Mutating a nanobody against a DinB family protein

The target was a DinB family protein from Pedobacter frigiditerrae, possibly a single domain of it: MNPPQTQEYPEWGKTYIKLVEGDVIELLTQQASDFPNFINNLIEKGDYAYAPGKWTIKELIGHIIDTERILVYRLLCIARGEKAALPGFEEDDYVASAHFKDRSLFSFSEEFALMRKSNMYFINSLNEAELSNVGNANGKDMTARSLVFVLAGHILHHVNVIKERYL

The starting binder was this nanobody: QVQLQESGGGLVQPGGSLRLSCAASGSISKIESTGWYRQDPGKGRELVALITKDGGLGYAGSVKGRFTISRDNAKNTVYLEMSSLKPEDTAVYYCNAEVKGGEFPNLDFWGQGTQVTVSS

Computed backbone of the complex, before any changes:
Amino acid sequence: MNPPQTQEYPEWGKTYIKLVEGDVIELLTQQASDFPNFINNLIEKGDYAYAPGKWTIKELIGHIIDTERILVYRLLCIARGEKAALPGFEEDDYVASAHFKDRSLFSFSEEFALMRKSNMYFINSLNEAELSNVGNANGKDMTARSLVFVLAGHILHHVNVIKERYL
Amino acid sequence: QVQLQESGGGLVQPGGSLRLSCAASGSISKIESTGWYRQDPGKGRELVALITKDGGLGYAGSVKGRFTISRDNAKNTVYLEMSSLKPEDTAVYYCNAEVKGGEFPNLDFWGQGTQVTVSS
């Protein structure tokens, strides 16, 4: 799958898409095992935050899982030719109401592995025409292709955030 | 949207002190936190100290008790007071401003970096 061109995504997408190198499908598939393993190695740090008001590791991982669901929903709609504007979400509000502190890191790692494996069946079904479809989410136009790259880059980004700020 | 200008780096002997400054300009009303990160050549960047919009403080364990972060809101400037400096504190120090991003992670704005070298 070729990377999206710059006009295919809004400015915020650049943060994630720029991190994706090589074959995105291979990377997404590998993340189904690599990210759960990374989570499981954080066993004693789940409740840690690097400053007051920042998310704990559990809250950050819960956000990653929420975001995968939302991004795959957007990918589905855009790939199916949806013309309606798709809603945004307030990440802080979702984390505040989700009770992620009450879950174990192992529970999160199992959920992500299952979720990504399921999503890979859908992603692998997409053809070039579907990948080129443009939709609107949170007021911004983007292609289905760009969302596939954002899914991979979002994991890479937050792994870097954990390594830089929490470890 | 946010511009960061670092200053105050330099060469200092072990046990010495330095003060880093990070002046912010542009769309600064949306800054959620400002912090200092450092990076050794060939290594990953690490958080050193952070101050949140509400005055919350975070420090890396390796600098706790030796470094102090503070903010002057009138000057839109964040300071890092570094004392009892050690050779292992040698790095390029980067200022970071984290700005509200809405539905996705906050946006990060980075300065150009300032070199701190601790050697005898």

Both chains are numbered sequentially, without an antibody scheme. Every structure and every effect on binding described here was computed, not measured.

At one end of the site, the target's Y50, K54, E164 and R165 met the binder's framework and neighboring loop residues. At the other, the binder's CDR3 lay among the target's helical W12, Y16, L71, R74 and H158, beside its loop residues F89 and N138. Mutated positions always belong to the binder.

Variant 1. Y to M at position 59, E to Y at position 103 and P to M at position 105 were together predicted to be harmless. In CDR3, Y103 gave up a salt bridge to the target's R74 but packed against its W12, while M105 reached its T15 and H157. New contacts may have offset lost ones. M59, in CDR2, only grazed the target. The starting sequence remained the working design.

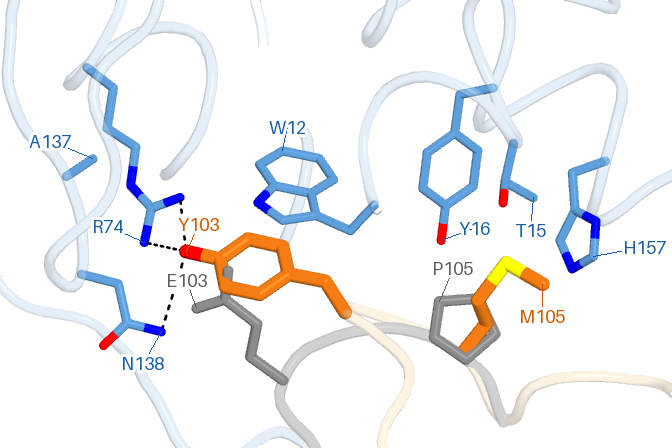
E to Y at position 103 and P to M at position 105 near target W12, Y16, R74 and H157, with the old binder overlaid on the new pose (old side chains gray, new orange, target blue). Dashes in these pictures mark polar contacts in a single prediction; some don't hold up in repeat predictions, and the text doesn't count them.

Variant 2. With G to F at position 58 and F to M at position 104, predicted binding was far weaker. No reliable complex emerged. F104 had rested against the target's W12, Y16 and L71, and G58 had skirted its Y50 and A51. Losing one ring or crowding in another could have been responsible.

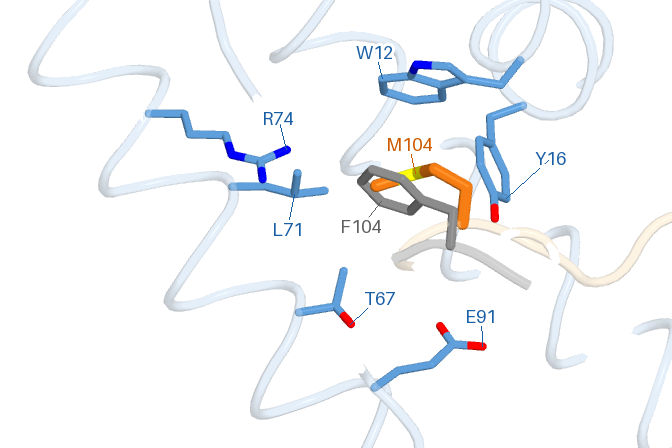
F to M at position 104, with target W12, Y16 and L71.

Variant 3. E to Q at position 98 and P to G at position 105 were favored by the calculation. In CDR3, Q98 traded salt bridges to the target's K54 and R165 for a hydrogen bond to K54. G105 made no lasting contact, but the binder's F104 now reached the target's T67, perhaps because the loop was freer. This became the working design.

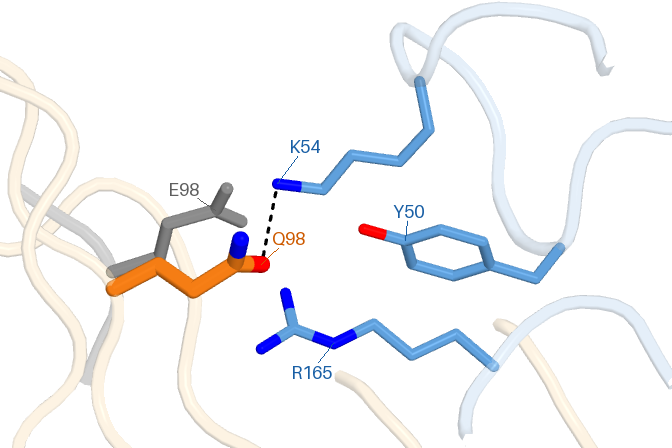
E to Q at position 98, with target Y50, K54 and R165.

Variant 4. F to L at position 104, alone, was predicted to be helpful. Leucine kept the ring's packing against the target's W12, Y16, T67 and L71 and added H154. Its backbone, previously bonded to the target's E91, now hydrogen-bonded to Y16, H154 and H158. The smaller hydrophobic side chain probably let the loop seat more closely. L104 was carried forward.

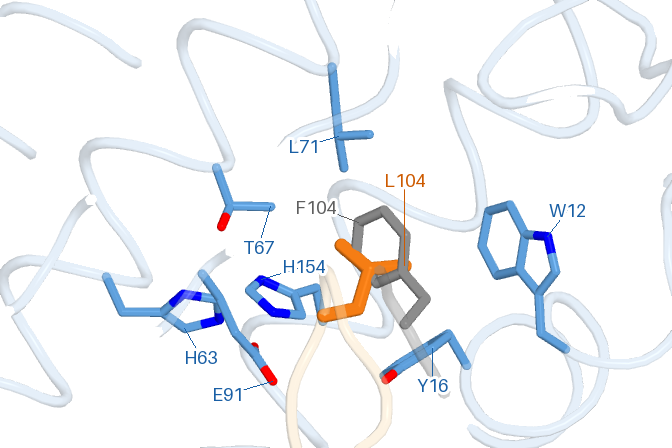
F to L at position 104, with target W12, Y16, T67, L71 and H154.

Variant 5. L to I at position 50, L to F at position 57 and E to R at position 103 left the nanobody much less likely to bind, by the model. R103 lost the salt bridge to the target's R74 and brought a like charge near it, a plausible penalty. In CDR2, I50 also lost contact with the target's K54, while F57 stayed peripheral.

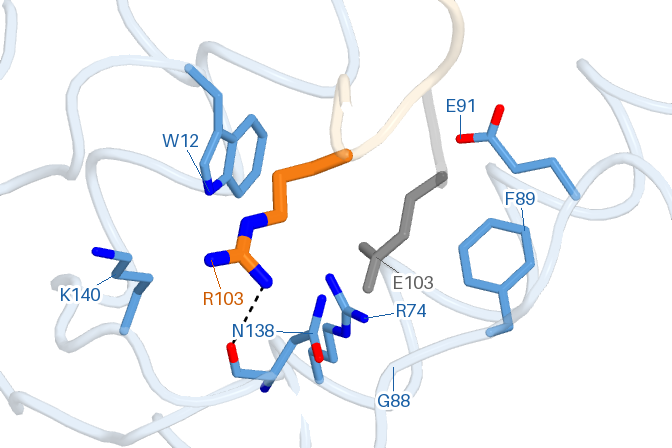
E to R at position 103, with target W12, R74, F89 and N138.

Variant 6. D to M at position 108 was predicted to be severely damaging. This CDR3 aspartate had formed a salt bridge with the target's R165, and with neutral methionine the model found no convincing placement for the binder. As the only mutation, it suggested that this charge pair anchored the interface.

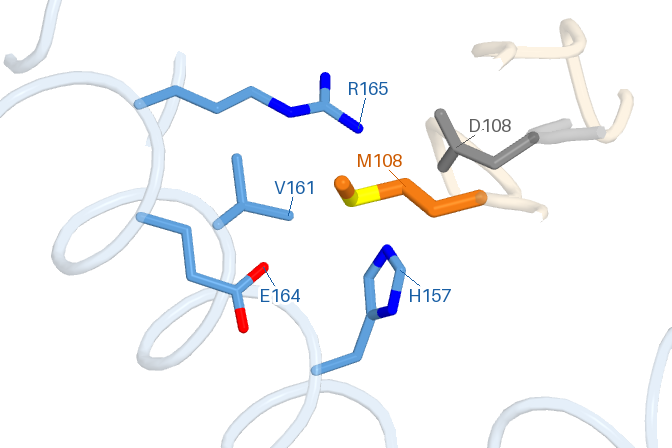
D to M at position 108, with target E164 and R165.

Variant 7. The calculation strongly disfavored G to A at position 56, L to F at position 104 and D to G at position 108. The complex could not be modelled with confidence. G56 had only brushed the target's P52, and phenylalanine had fitted earlier, so the likeliest cause was again the missing salt bridge to the target's R165.

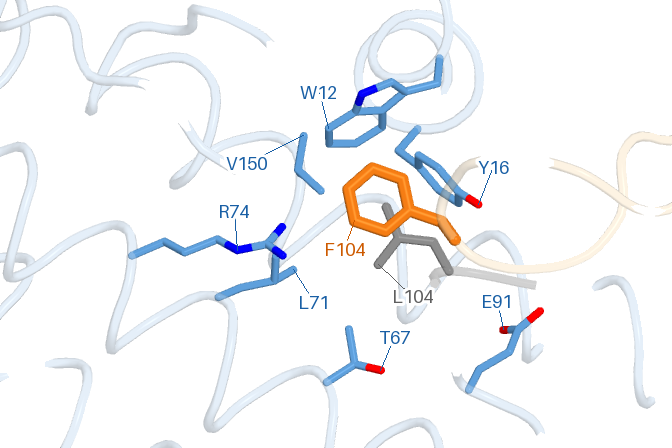
L to F at position 104, laid onto the earlier design's pose, with target W12, Y16 and L71.

Variant 8. G to W at position 58 and E to L at position 103 were predicted to be very harmful. No dependable pose was found. Leucine could not replace the glutamate's polar bonds to the target's R74 and N138. Tryptophan may also have crowded the target's Y50 and A51, as phenylalanine may have in variant 2.

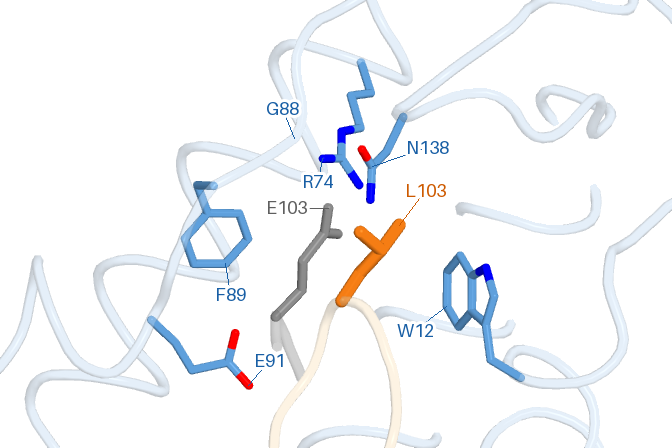
E to L at position 103, with target R74, F89 and N138.

Variant 9. Predicted binding was weaker with K to E at position 100 and L to F at position 104. In CDR3, K100 had paired with the target's D92, whereas E100 found no steady partner, plausibly repelled by that acidic stretch. F104 also lacked leucine's backbone bonds to the target's Y16, H154 and H158.

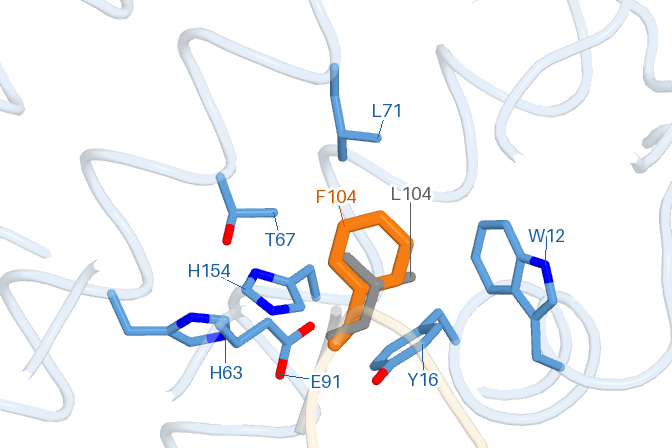
L to F at position 104, with target W12, Y16, E91 and H154.

Variant 10. L to F at position 57 and L to K at position 104 made predicted binding far weaker. Lysine still lay against the target's W12 and Y16 but lost T67, L71 and H154, suggesting that a charge suited this largely hydrophobic pocket poorly. F57 hardly met the target.

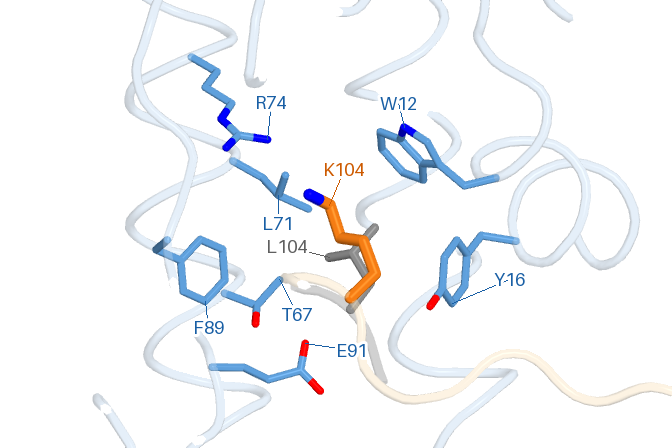
L to K at position 104, with target W12, Y16, T67 and L71.

Variant 11. G to N at position 101, L to Y at position 104 and G to K at position 105 were heavily disfavored by the calculation. Y104 packed only against the target's W12, and N101 had no stable partner. K105 gained a salt bridge to the target's D92, apparently too little to repay the vacated pocket.

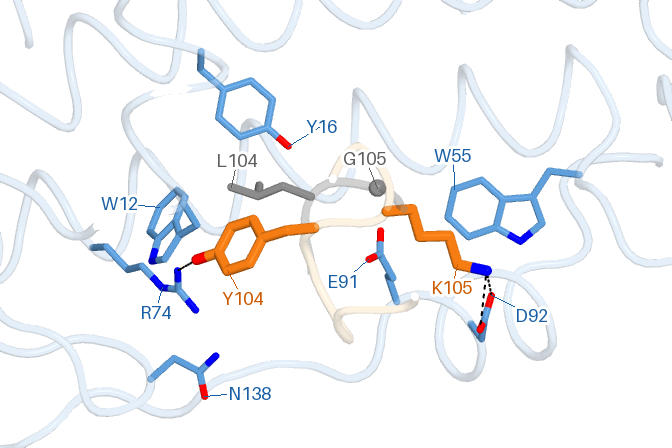
L to Y at position 104 and G to K at position 105, with target W12, Y16, E91 and D92.

Variant 12. Q to E at position 98, L to F at position 104 and G to S at position 105 were predicted to be tolerated, with no clear gain. E98 restored salt bridges to the target's K54 and R165, F104 spread to its I70, R74 and F89, and S105 hydrogen-bonded to its H157. These may have balanced the loss of leucine's fit. The working design was still variant 4.

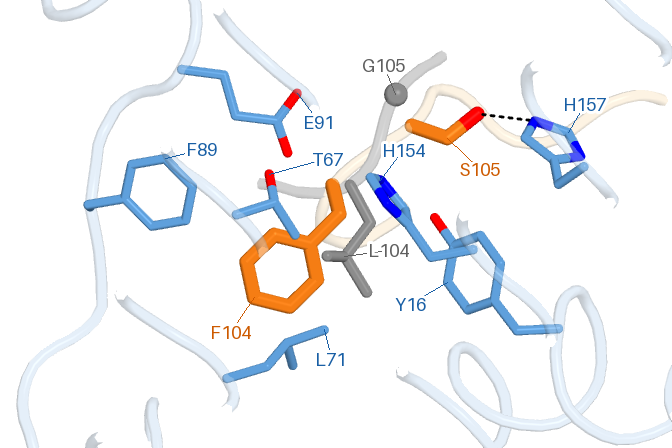
L to F at position 104 and G to S at position 105, with target Y16, L71, F89 and H157.

Variant 13. D to E at position 54, Q to E at position 98 and G to N at position 102 were predicted to be advantageous. E98 bridged the target's K54 and R165 while keeping a hydrogen bond to its Y50. N102 swapped backbone bonds with the target's E91 for a hydrogen bond to its N138, and the binder's K100 gained salt bridges to the target's E90 and E91. E54, in CDR2, made no steady contact. Better charge pairing probably contributed, though no mutation was isolated. All three entered the working design.

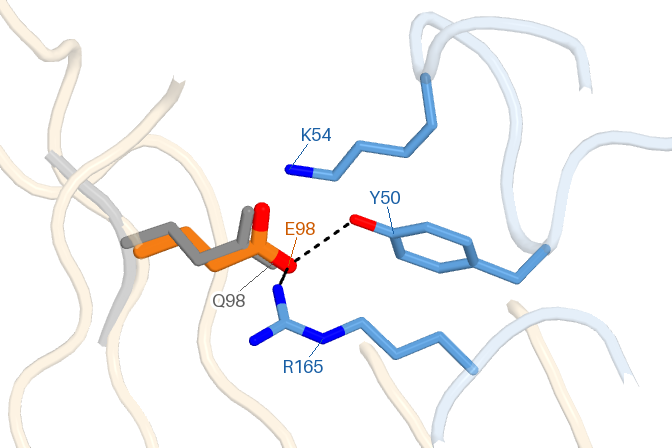
Q to E at position 98, with target Y50, K54 and R165.

Variant 14. G to R at position 105 made binding less likely, by the model. Glycine had made little contact. Arginine leaned on the target's W12, but the binder's E98, K100 and N102 lost their links to the target's Y50, E90 and N138, respectively. It seemed to have shifted the loop, although bulk alone was an incomplete explanation, since methionine was tolerated in variant 1.

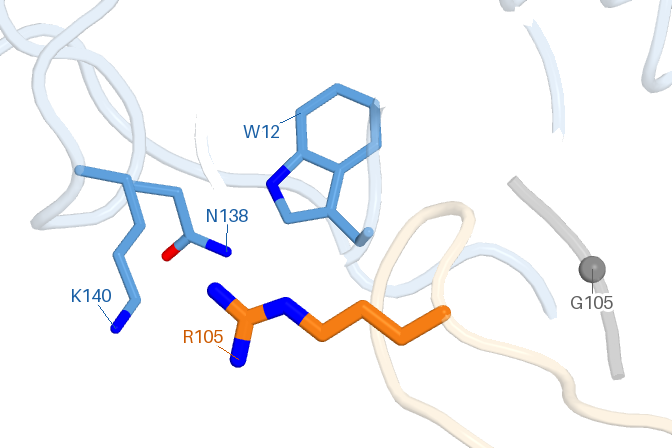
G to R at position 105, with the old binder overlaid on the new pose, near target W12 and N138.

Variant 15. L to I at position 57, E to N at position 98 and G to I at position 105 were predicted to be harmful. Shorter and uncharged, N98 no longer held the target's Y50, K54 or R165. I105 settled against the target's W12, and the binder's K100 lost the target's E90 and E91. Either loss could have mattered, while I57 remained marginal.

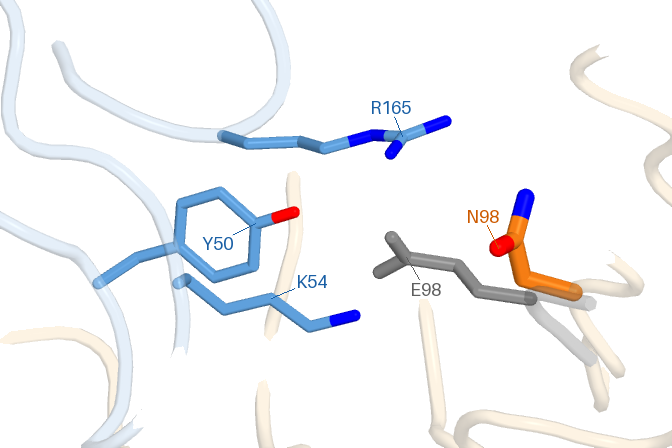
E to N at position 98, with target Y50, K54 and R165.

Variant 16. G to S at position 56, L to F at position 57 and L to V at position 104 were disfavored by the calculation. Valine retained leucine's partners, S56 gained packing against the target's P52, and F57 stayed at the rim. The contacts did not explain the decline.

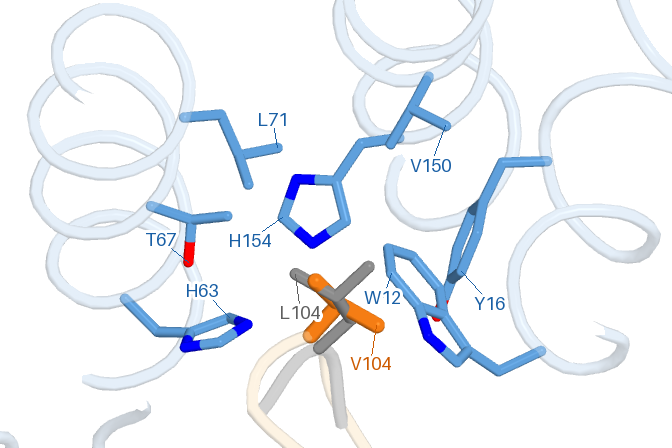
L to V at position 104, with target W12, Y16 and H154.

The best design was variant 13, with a confidently modelled interface and far stronger predicted binding than the start: QVQLQESGGGLVQPGGSLRLSCAASGSISKIESTGWYRQDPGKGRELVALITKEGGLGYAGSVKGRFTISRDNAKNTVYLEMSSLKPEDTAVYYCNAEVKGNELGNLDFWGQGTQVTVSS

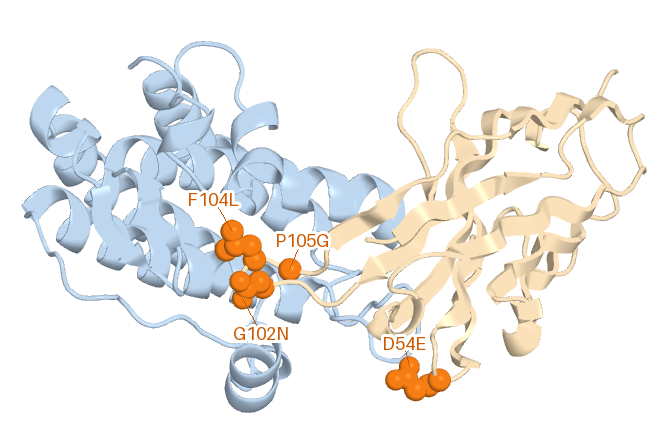
The final complex, target pale blue and binder pale orange, with side chains that differ from the start as orange spheres.

For this target, the predictions favored a hydrophobic anchor amid complementary charges. The anchor was the binder's L104, against the target's W12, Y16 and H154. Around it, they favored the binder's D108 and E98 facing the target's R165, with E98 also reaching K54; the binder's K100 facing the target's E90 to D92; and the binder's E103 and N102 at the target's N138, with E103 also pairing with R74. Glycine suited position 105. The binder's Y37, R45 and L47 held the target's E164 and R165 region but were never varied.

The clearest things to avoid were losing the acid at position 108 and placing arginine at 105. On evidence from combined mutations only, the predictions also disfavored large rings at 58, glutamate at 100, arginine or leucine at 103, and lysine or tyrosine at 104.